A nanobody against a TnsA endonuclease N-terminal domain-containing protein

The target, from a Gammaproteobacteria bacterium and possibly one domain of a longer protein, is: MASKFHQSFFHPNNPKKYVGKGSIKMRSSWETTFAMFCDNDPNVLEWASESIRIPYFNPLTRKKTTYVPDFLVRYKDARGKEVVELVEIKPYKQSVFEGRQNQKQKEVVAVNHAKWKAAQMFCKAKGIQFRVVTEKELYRK

The starting nanobody is: QVQLVESGGGLVQPGRSLRLSCAASGYDLGFRTKAWYRQAPGKQRELVASISILGSTTYADSVKGRFTISRDNGKNTVYLQMNSLKPEDTAVYYCNVDNEEYWGQGTQVTVSS

Modelled complex:
């Protein structure tokens, strides 16, 4: 397990691109890295942090609750077309089932999959994209 | 297949109000940038008001305090409430979605005695 992540506030260099409300709270260094990309990349036109609440069924608690994905981003793709994408930043090990996971690790993955299934359905209904970004995508160059 | 249909334009006296509507079909407006532009004869098209993908609004200085852009996601419609109209507001008003990607046909607003 990686070390405990520290929360911080993000102060954009390009605040006009930011369309969320209030201060911008980062819950990990990976989220800060993604926010810096959104702030600086000329193809990112608008972005927001923790802006959309999505109802889902938690399979562990067996209760209906809500999930807040990390980012909403409007950007131009490689073809110059605008895309609106809902983005979740998550460690790879918390996004897949693996044979050496203990019960608590498997429960984290199960809850994440329930959240992301609900997010996929929400995004399909709204005509927007949904993507889970792990450290494998976040730091690739 | 995306269609934007504007309505609500017309001839009004100075100081009166109009409400423009833009109804979309074939495209969910919810998480899209929506805007009203206007173009007076012999002038370039100018931005009047916009709503971001999360609903924050911006206005041209010339209309601040008089015009209000709004949306109704249930009706898939964006509105422009225009109060205290002046002769210089006379123009064709255009609905726009996705930052100049999709345009309506325009609706004429004329403010005249």
């Amino acid at each position: 397990m990686a070390s405990k992540f520290h929360q911080s506030f993000f102060h954009p260099n390009n605040p006009k691109k930011y369309v969320g409300k209030g201060s911008i709270k980062m819950r990990s260094s990976w989220e800060t890295t993604f926010a810096m990309f959104c702030d600086n990349d000329p193809n990112v036109l608008e972005w927001a942090s923790e802006s959309i609440r999505i109802p889902y069924f938690n399979p562990l608690t067996r209760k209906k609750t809500t999930y807040v994905p990390d980012f909403l981003v409007r950007y131009k793709d490689a073809r110059g077309k605008e895309v609106v994408e809902l983005v979740e930043i998550k460690p790879y090990k918390q996004s897949v089932f693996e044979g050496r996971q203990n019960q608590k690790q498997k429960e984290v993955v199960a809850v994440n999959h329930a959240k992301w299934k609900a997010a996929q359905m929400f995004c399909k209904a709204k005509g927007i994209q949904f993507r889970v970004v792990t450290e494998k995508e976040l730091y690739r160059k | 297949q995306v269609q934007l249909v504007e309505s609500g334009g017309g001839l009004v006296q100075p100081g009166r109000s109009l409400r423009l509507s833009c109804a979309a079909s074939g495209y969910d407006l919810g998480f899209r940038t929506k805007a009203w532009y206007r173009q007076a004869p012999g002038k370039q098209r100018e931005l009047v008001a916009s709503i971001s993908i999360l609903g924050s609004t911006t206005y041209a200085d010339s209309v601040k305090g008089r015009f209000t852009i709004s949306r109704d996601n249930g009706k898939n419609t964006v509105y422009l409430q225009m109060n205290s109209l002046k002769p210089e507001d006379t123009a064709v008003y255009y609905c726009n979605v996705d930052n100049e990607e999709y345009w309506g046909q325009g609706t004429q607003v004329t403010v005249s005695s």

The site combines the target's strand residues Glu46, Leu72, Arg74, Glu82 and Val84, helical Phe122 and Lys126, and loop residues including Val19, Ile52 and Gly127. In the starting nanobody's CDR1, Phe31 lies against the target's Ile52, Leu72, Phe122, Lys126 and Ile128, while Arg32 and Thr33 make hydrogen bonds. CDR2 covers the area around Val19 and Leu72.

Numbering is sequential along each chain rather than following an antibody scheme, and every change is to the nanobody. All structures and outcomes are computed, and none has been confirmed by experiment.

1. Changing leucine 54 to tryptophan, in CDR2, is predicted to be very harmful. Leu54 rests against the target's Val19, Ser51 and Leu72, whereas with tryptophan the nanobody has no reliable placement. The rigid indole is probably too large for a space that suits leucine. The starting design remains the running best.

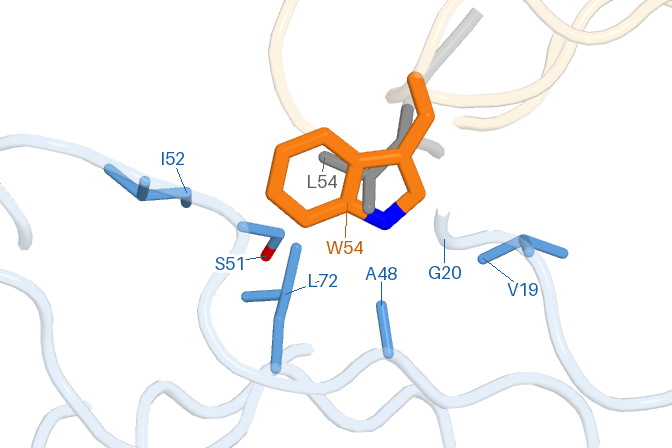
Leucine 54 to tryptophan, overlaid on the earlier pose near Val19, Ser51 and Leu72, with the old side chain gray, the new one orange and target residues blue. Here and below, any dashes link polar atoms that lie close in one sampled model; some don't hold up in repeat predictions, and the text doesn't count them.

2. With threonine 33 changed to tyrosine, in CDR1, the design ranks better. Threonine hydrogen-bonds to the target's Arg74, and tyrosine packs against that residue instead. An aromatic ring offers arginine a broad surface, which may be worth more than the lost bond. Elsewhere, the nanobody's Asp28 gains contact with the target's Lys126, and Phe31 loses contact with Leu72. Tyr33 is carried forward.

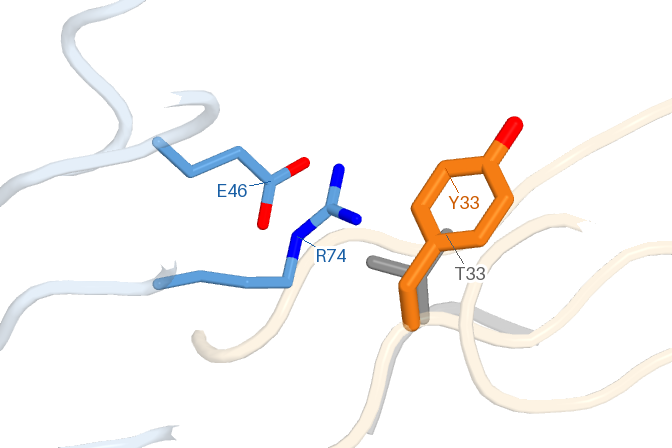
Threonine 33 to tyrosine, with the target's Glu46 and Arg74.

3. Serine 56 to lysine, in CDR2, raises predicted affinity. Serine only grazes the target's Val19, while lysine lies against it and hydrogen-bonds to the backbone of Tyr18. Reach is the likely advantage, since lysine has a hydrocarbon stem to cover the valine and an amino group at its tip to donate a bond. The running best now has Tyr33 and Lys56.

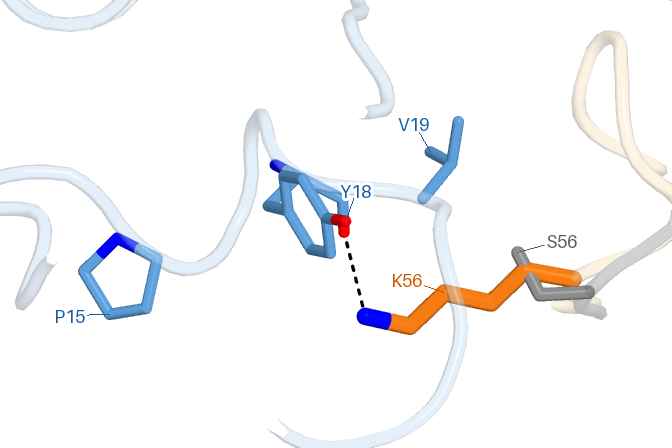
Serine 56 to lysine, with the target's Pro15, Tyr18 and Val19.

4. Arginine 32 to tyrosine, in CDR1, is expected to give a much weaker binder. In the running best, Arg32 packs against the target's Val84 and hydrogen-bonds to the backbone of Gly127. The tyrosine design yields no dependable model of the complex. A stiff ring presumably cannot follow arginine's path to that backbone, and Arg32 stays.

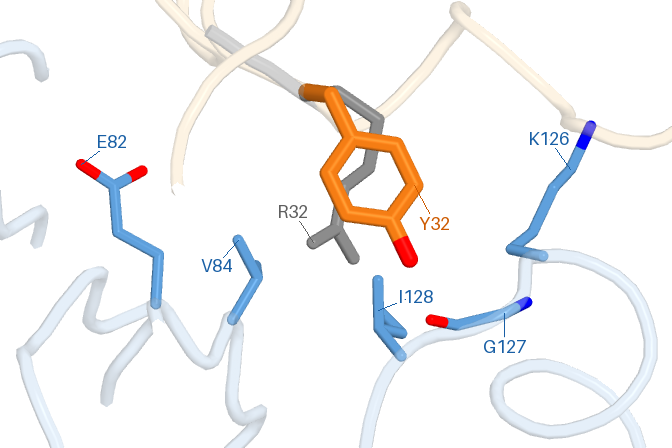
Arginine 32 to tyrosine, overlaid on the earlier pose near the target's Val84 and Gly127.

5. When arginine 32 goes to serine, the design ranks far worse. Again the docking is uncertain, so there are no new contacts to interpret. Serine is unlikely to crowd anything, which suggests that the cost lies in losing arginine's hold on Val84 and Gly127. The running best is unchanged.

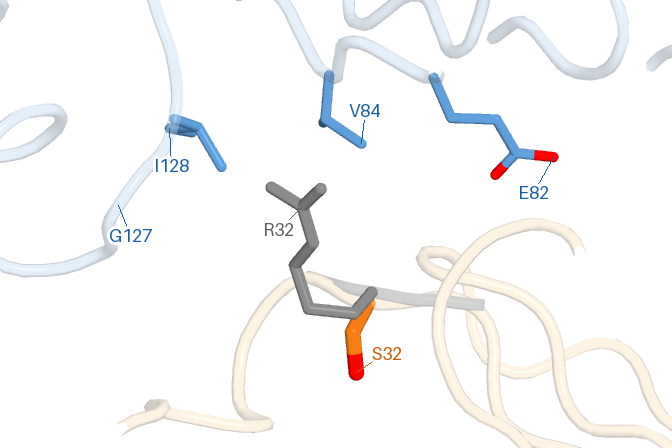
Arginine 32 to serine, overlaid on the earlier pose near the target's Val84 and Gly127.

6. Changing lysine 56 to tyrosine lowers predicted affinity. The bond to the target's Tyr18 backbone and the packing on Val19 both disappear, and tyrosine finds no lasting contact of its own. Size alone evidently does not serve here, and lysine's flexibility and terminal donor seem a better match for this loop. Lys56 is kept.

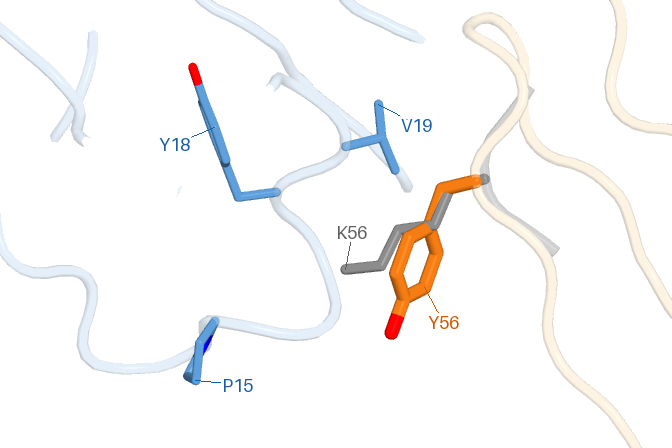
Lysine 56 to tyrosine, with the target's Pro15, Tyr18 and Val19.

7. Aspartate 98 to serine, in CDR3, is predicted to be harmless, ranking about level with the running best. Aspartate sits near the target's Glu82, another negative charge, while serine touches that residue without the repulsion. One might expect a gain, and the contacts do not explain its absence. The running best keeps Asp98.

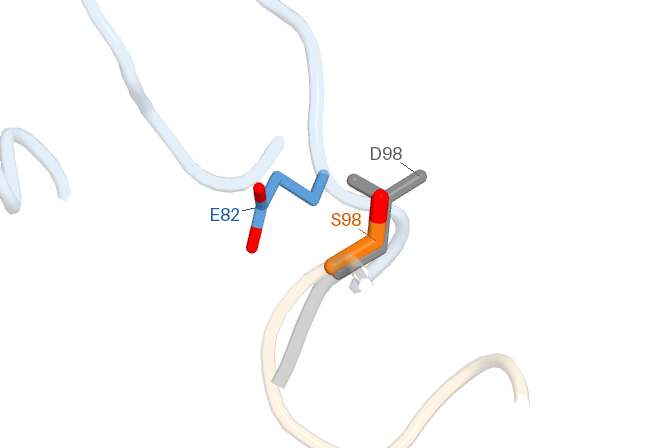
Aspartate 98 to serine, with the target's Glu82.

8. Arginine 32 to asparagine makes predicted affinity fall sharply. Asparagine holds no consistent contact with the target, so the interactions with Val84 and Gly127 are gone. The nanobody's Phe31 regains Leu72 while Asp28 loses Lys126, hinting that CDR1 shifts. Asparagine can donate hydrogen bonds but is probably too short to do so here. Taken with tyrosine and serine, this points to a need for arginine's long, flexible, charged side chain, and Arg32 remains.

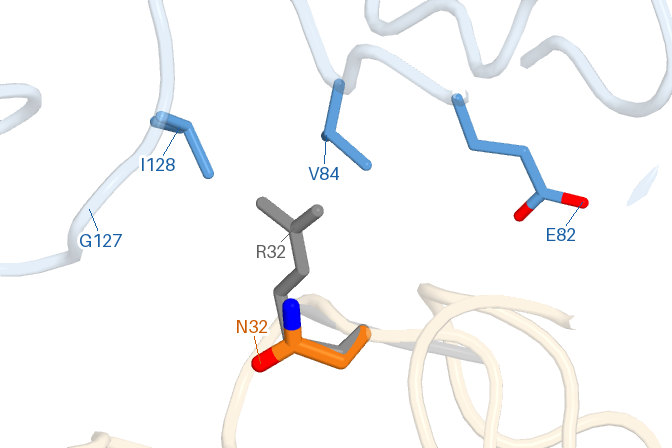
Arginine 32 to asparagine, with the target's Glu82, Val84, Gly127 and Ile128.

9. With tyrosine 33 changed to serine, the design is expected to be a weaker binder. Serine still touches the target's Arg74, but the contact between the nanobody's Asp28 and the target's Lys126 is lost. Like the original threonine, serine offers a hydroxyl and little surface, which suggests that the ring is what makes tyrosine useful. Tyr33 stays.

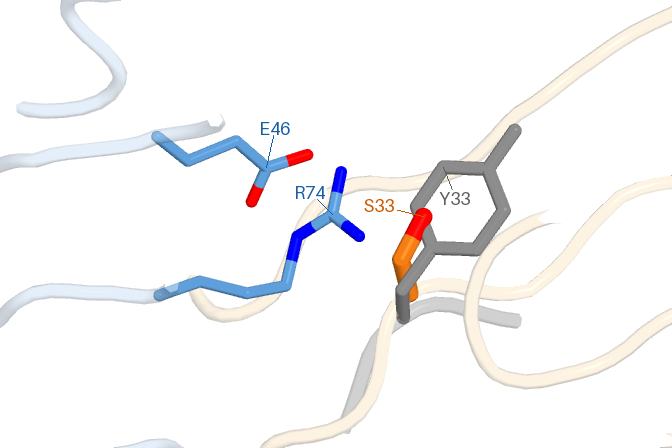
Tyrosine 33 to serine, with the target's Glu46 and Arg74.

10. Tyrosine 33 to glycine ranks worse. With no side chain, the position hardly meets the target's Arg74, and glycine may also loosen the backbone. Threonine, serine and glycine all rank below tyrosine, consistent with a preference for broad coverage of the arginine. The running best stands.

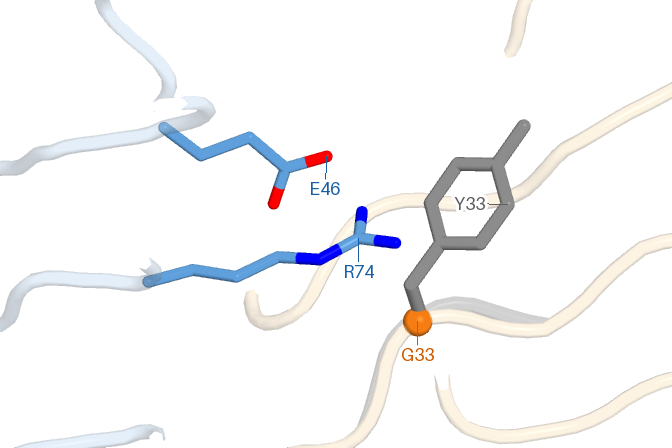
Tyrosine 33 to glycine, with the target's Glu46 and Arg74.

11. Changing serine 52 to proline, in CDR2, is predicted to do severe harm. The serine packs against the target's Val19, and with proline no trustworthy pose emerges. Proline restricts the backbone and removes its amide hydrogen, so it may distort the loop that presents Ile53 and Leu54. Ser52 is retained.

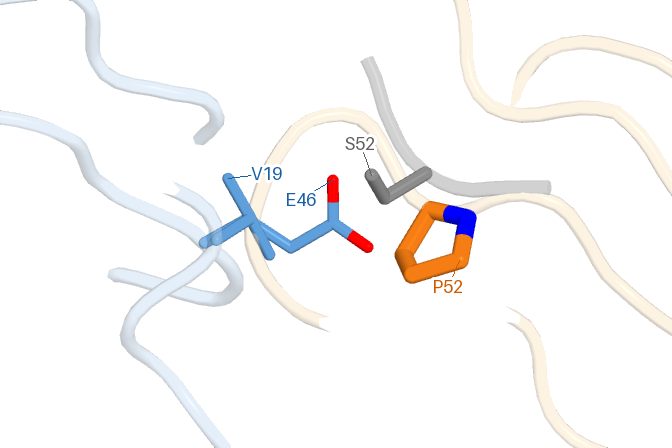
Serine 52 to proline, overlaid on the earlier pose near the target's Val19 and Glu46.

12. Predicted affinity drops steeply on changing leucine 54 to arginine. Leucine's packing on the target's Val19, Ser51 and Leu72 gives way to a complex that cannot be modelled with confidence. Arginine would bring both extra length and a charge into a largely nonpolar spot. As tryptophan also fares badly, the position seems to need a hydrophobic group of moderate size, and Leu54 stays.

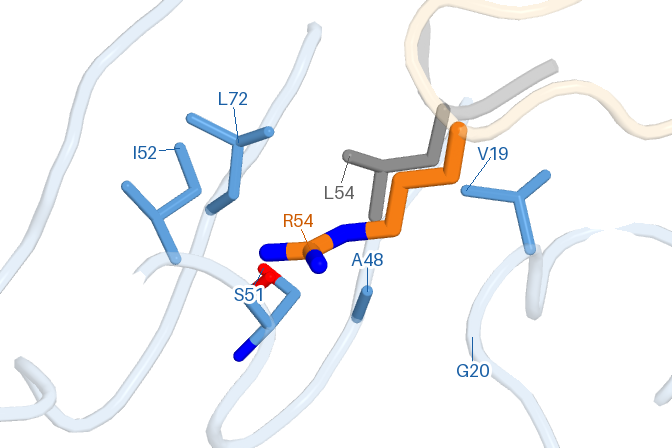
Leucine 54 to arginine, overlaid on the earlier pose near the target's Val19, Ser51 and Leu72.

13. Asparagine 99 to serine, in CDR3, is predicted to be helpful. Asparagine hydrogen-bonds to the target's Glu82. Serine keeps a bond to Glu82, packs against it, adds another through its own backbone, and also bonds to Arg74. The shorter side chain probably lets the loop settle closer, and a hydroxyl, as both donor and acceptor, suits a neighboring acid and base. Ser99 joins Tyr33 and Lys56 in the running best.

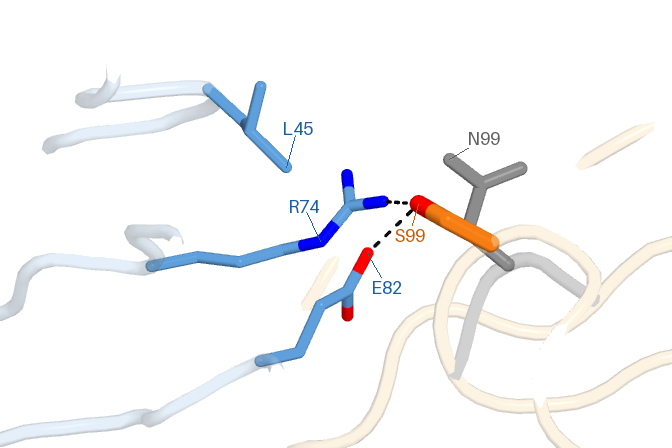
Asparagine 99 to serine, with the target's Leu45, Arg74 and Glu82.

14. Isoleucine 53 to leucine, in CDR2, is expected to give a far weaker binder. Both residues bond through their backbone to the target's Glu46 and pack against Leu72 and Arg74, but leucine trades Val19 for Val84. The nanobody's Asp98 also stops packing against Glu82. Moving the side chain's branch point may spoil a close fit, although these modest shifts do not fully account for so large a loss. Ile53 is kept.

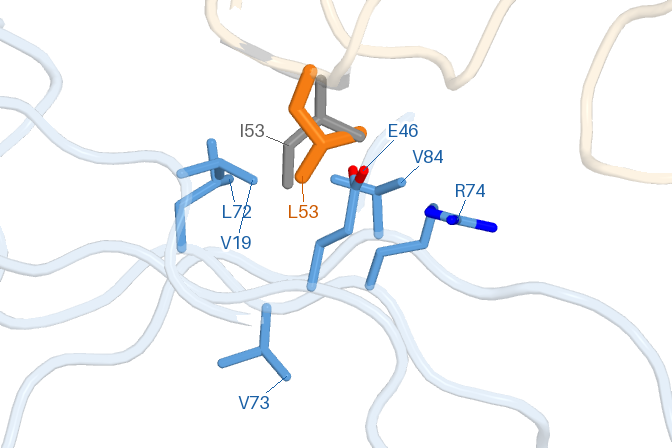
Isoleucine 53 to leucine, with the target's Val19, Glu46, Leu72, Arg74 and Val84.

15. With serine 99 changed to lysine, the design ranks worse. Serine's hydrogen bonds to the target's Arg74 and Glu82 vanish, and lysine only brushes those residues. The nanobody's Ile53 gains packing on Glu46, which does not make up the difference. Lysine could in principle pair with Glu82, but it is probably too long here and may be repelled by Arg74. Ser99 remains.

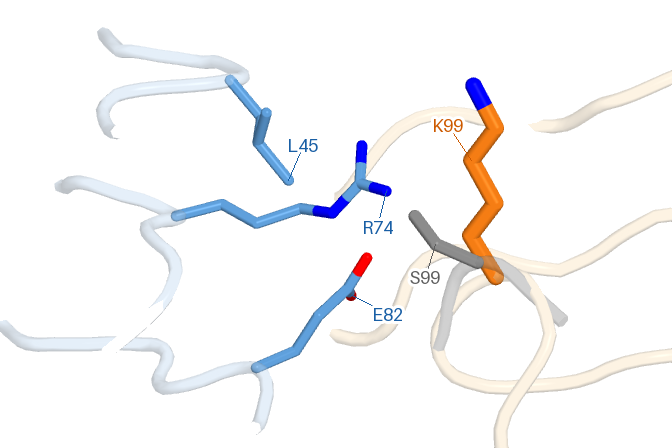
Serine 99 to lysine, with the target's Leu45, Arg74 and Glu82.

The best design overall is design 13, which combines threonine 33 to tyrosine, serine 56 to lysine and asparagine 99 to serine. It ranks far better than the start, and its interface is predicted with confidence.

Its sequence is: QVQLVESGGGLVQPGRSLRLSCAASGYDLGFRYKAWYRQAPGKQRELVASISILGKTTYADSVKGRFTISRDNGKNTVYLQMNSLKPEDTAVYYCNVDSEEYWGQGTQVTVSS

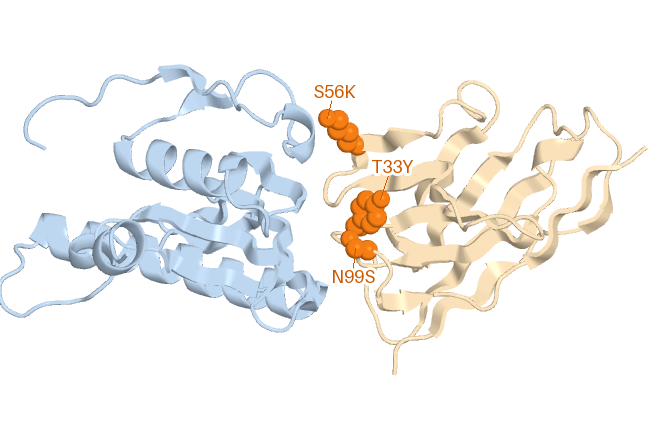
The final complex, with the target pale blue, the nanobody pale orange and side chains that differ from the start as orange spheres.

The predictions favor a binder that fits closely over the target's Val19 and Leu72, using a beta-branched isoleucine at position 53, a medium-sized leucine at 54 and serine rather than proline at 52. In CDR1, they favor arginine at 32 to reach Val84 and the Gly127 backbone, and an aromatic ring at 33 against Arg74. Phe31 covers the patch around Phe122 and Ile128, though it is never varied. Position 56 does best with lysine's long, flexible donor reaching the Tyr18 backbone, and position 99 with a small hydroxyl residue linking Arg74 and Glu82. Removing the negative charge at 98 brings no predicted gain.

The changes predicted to cost most are replacing Arg32, adding bulk or charge at 54, placing proline at 52 and even swapping isoleucine for leucine at 53. Small residues at 33, tyrosine at 56 and lysine at 99 are also disfavored, though less severely.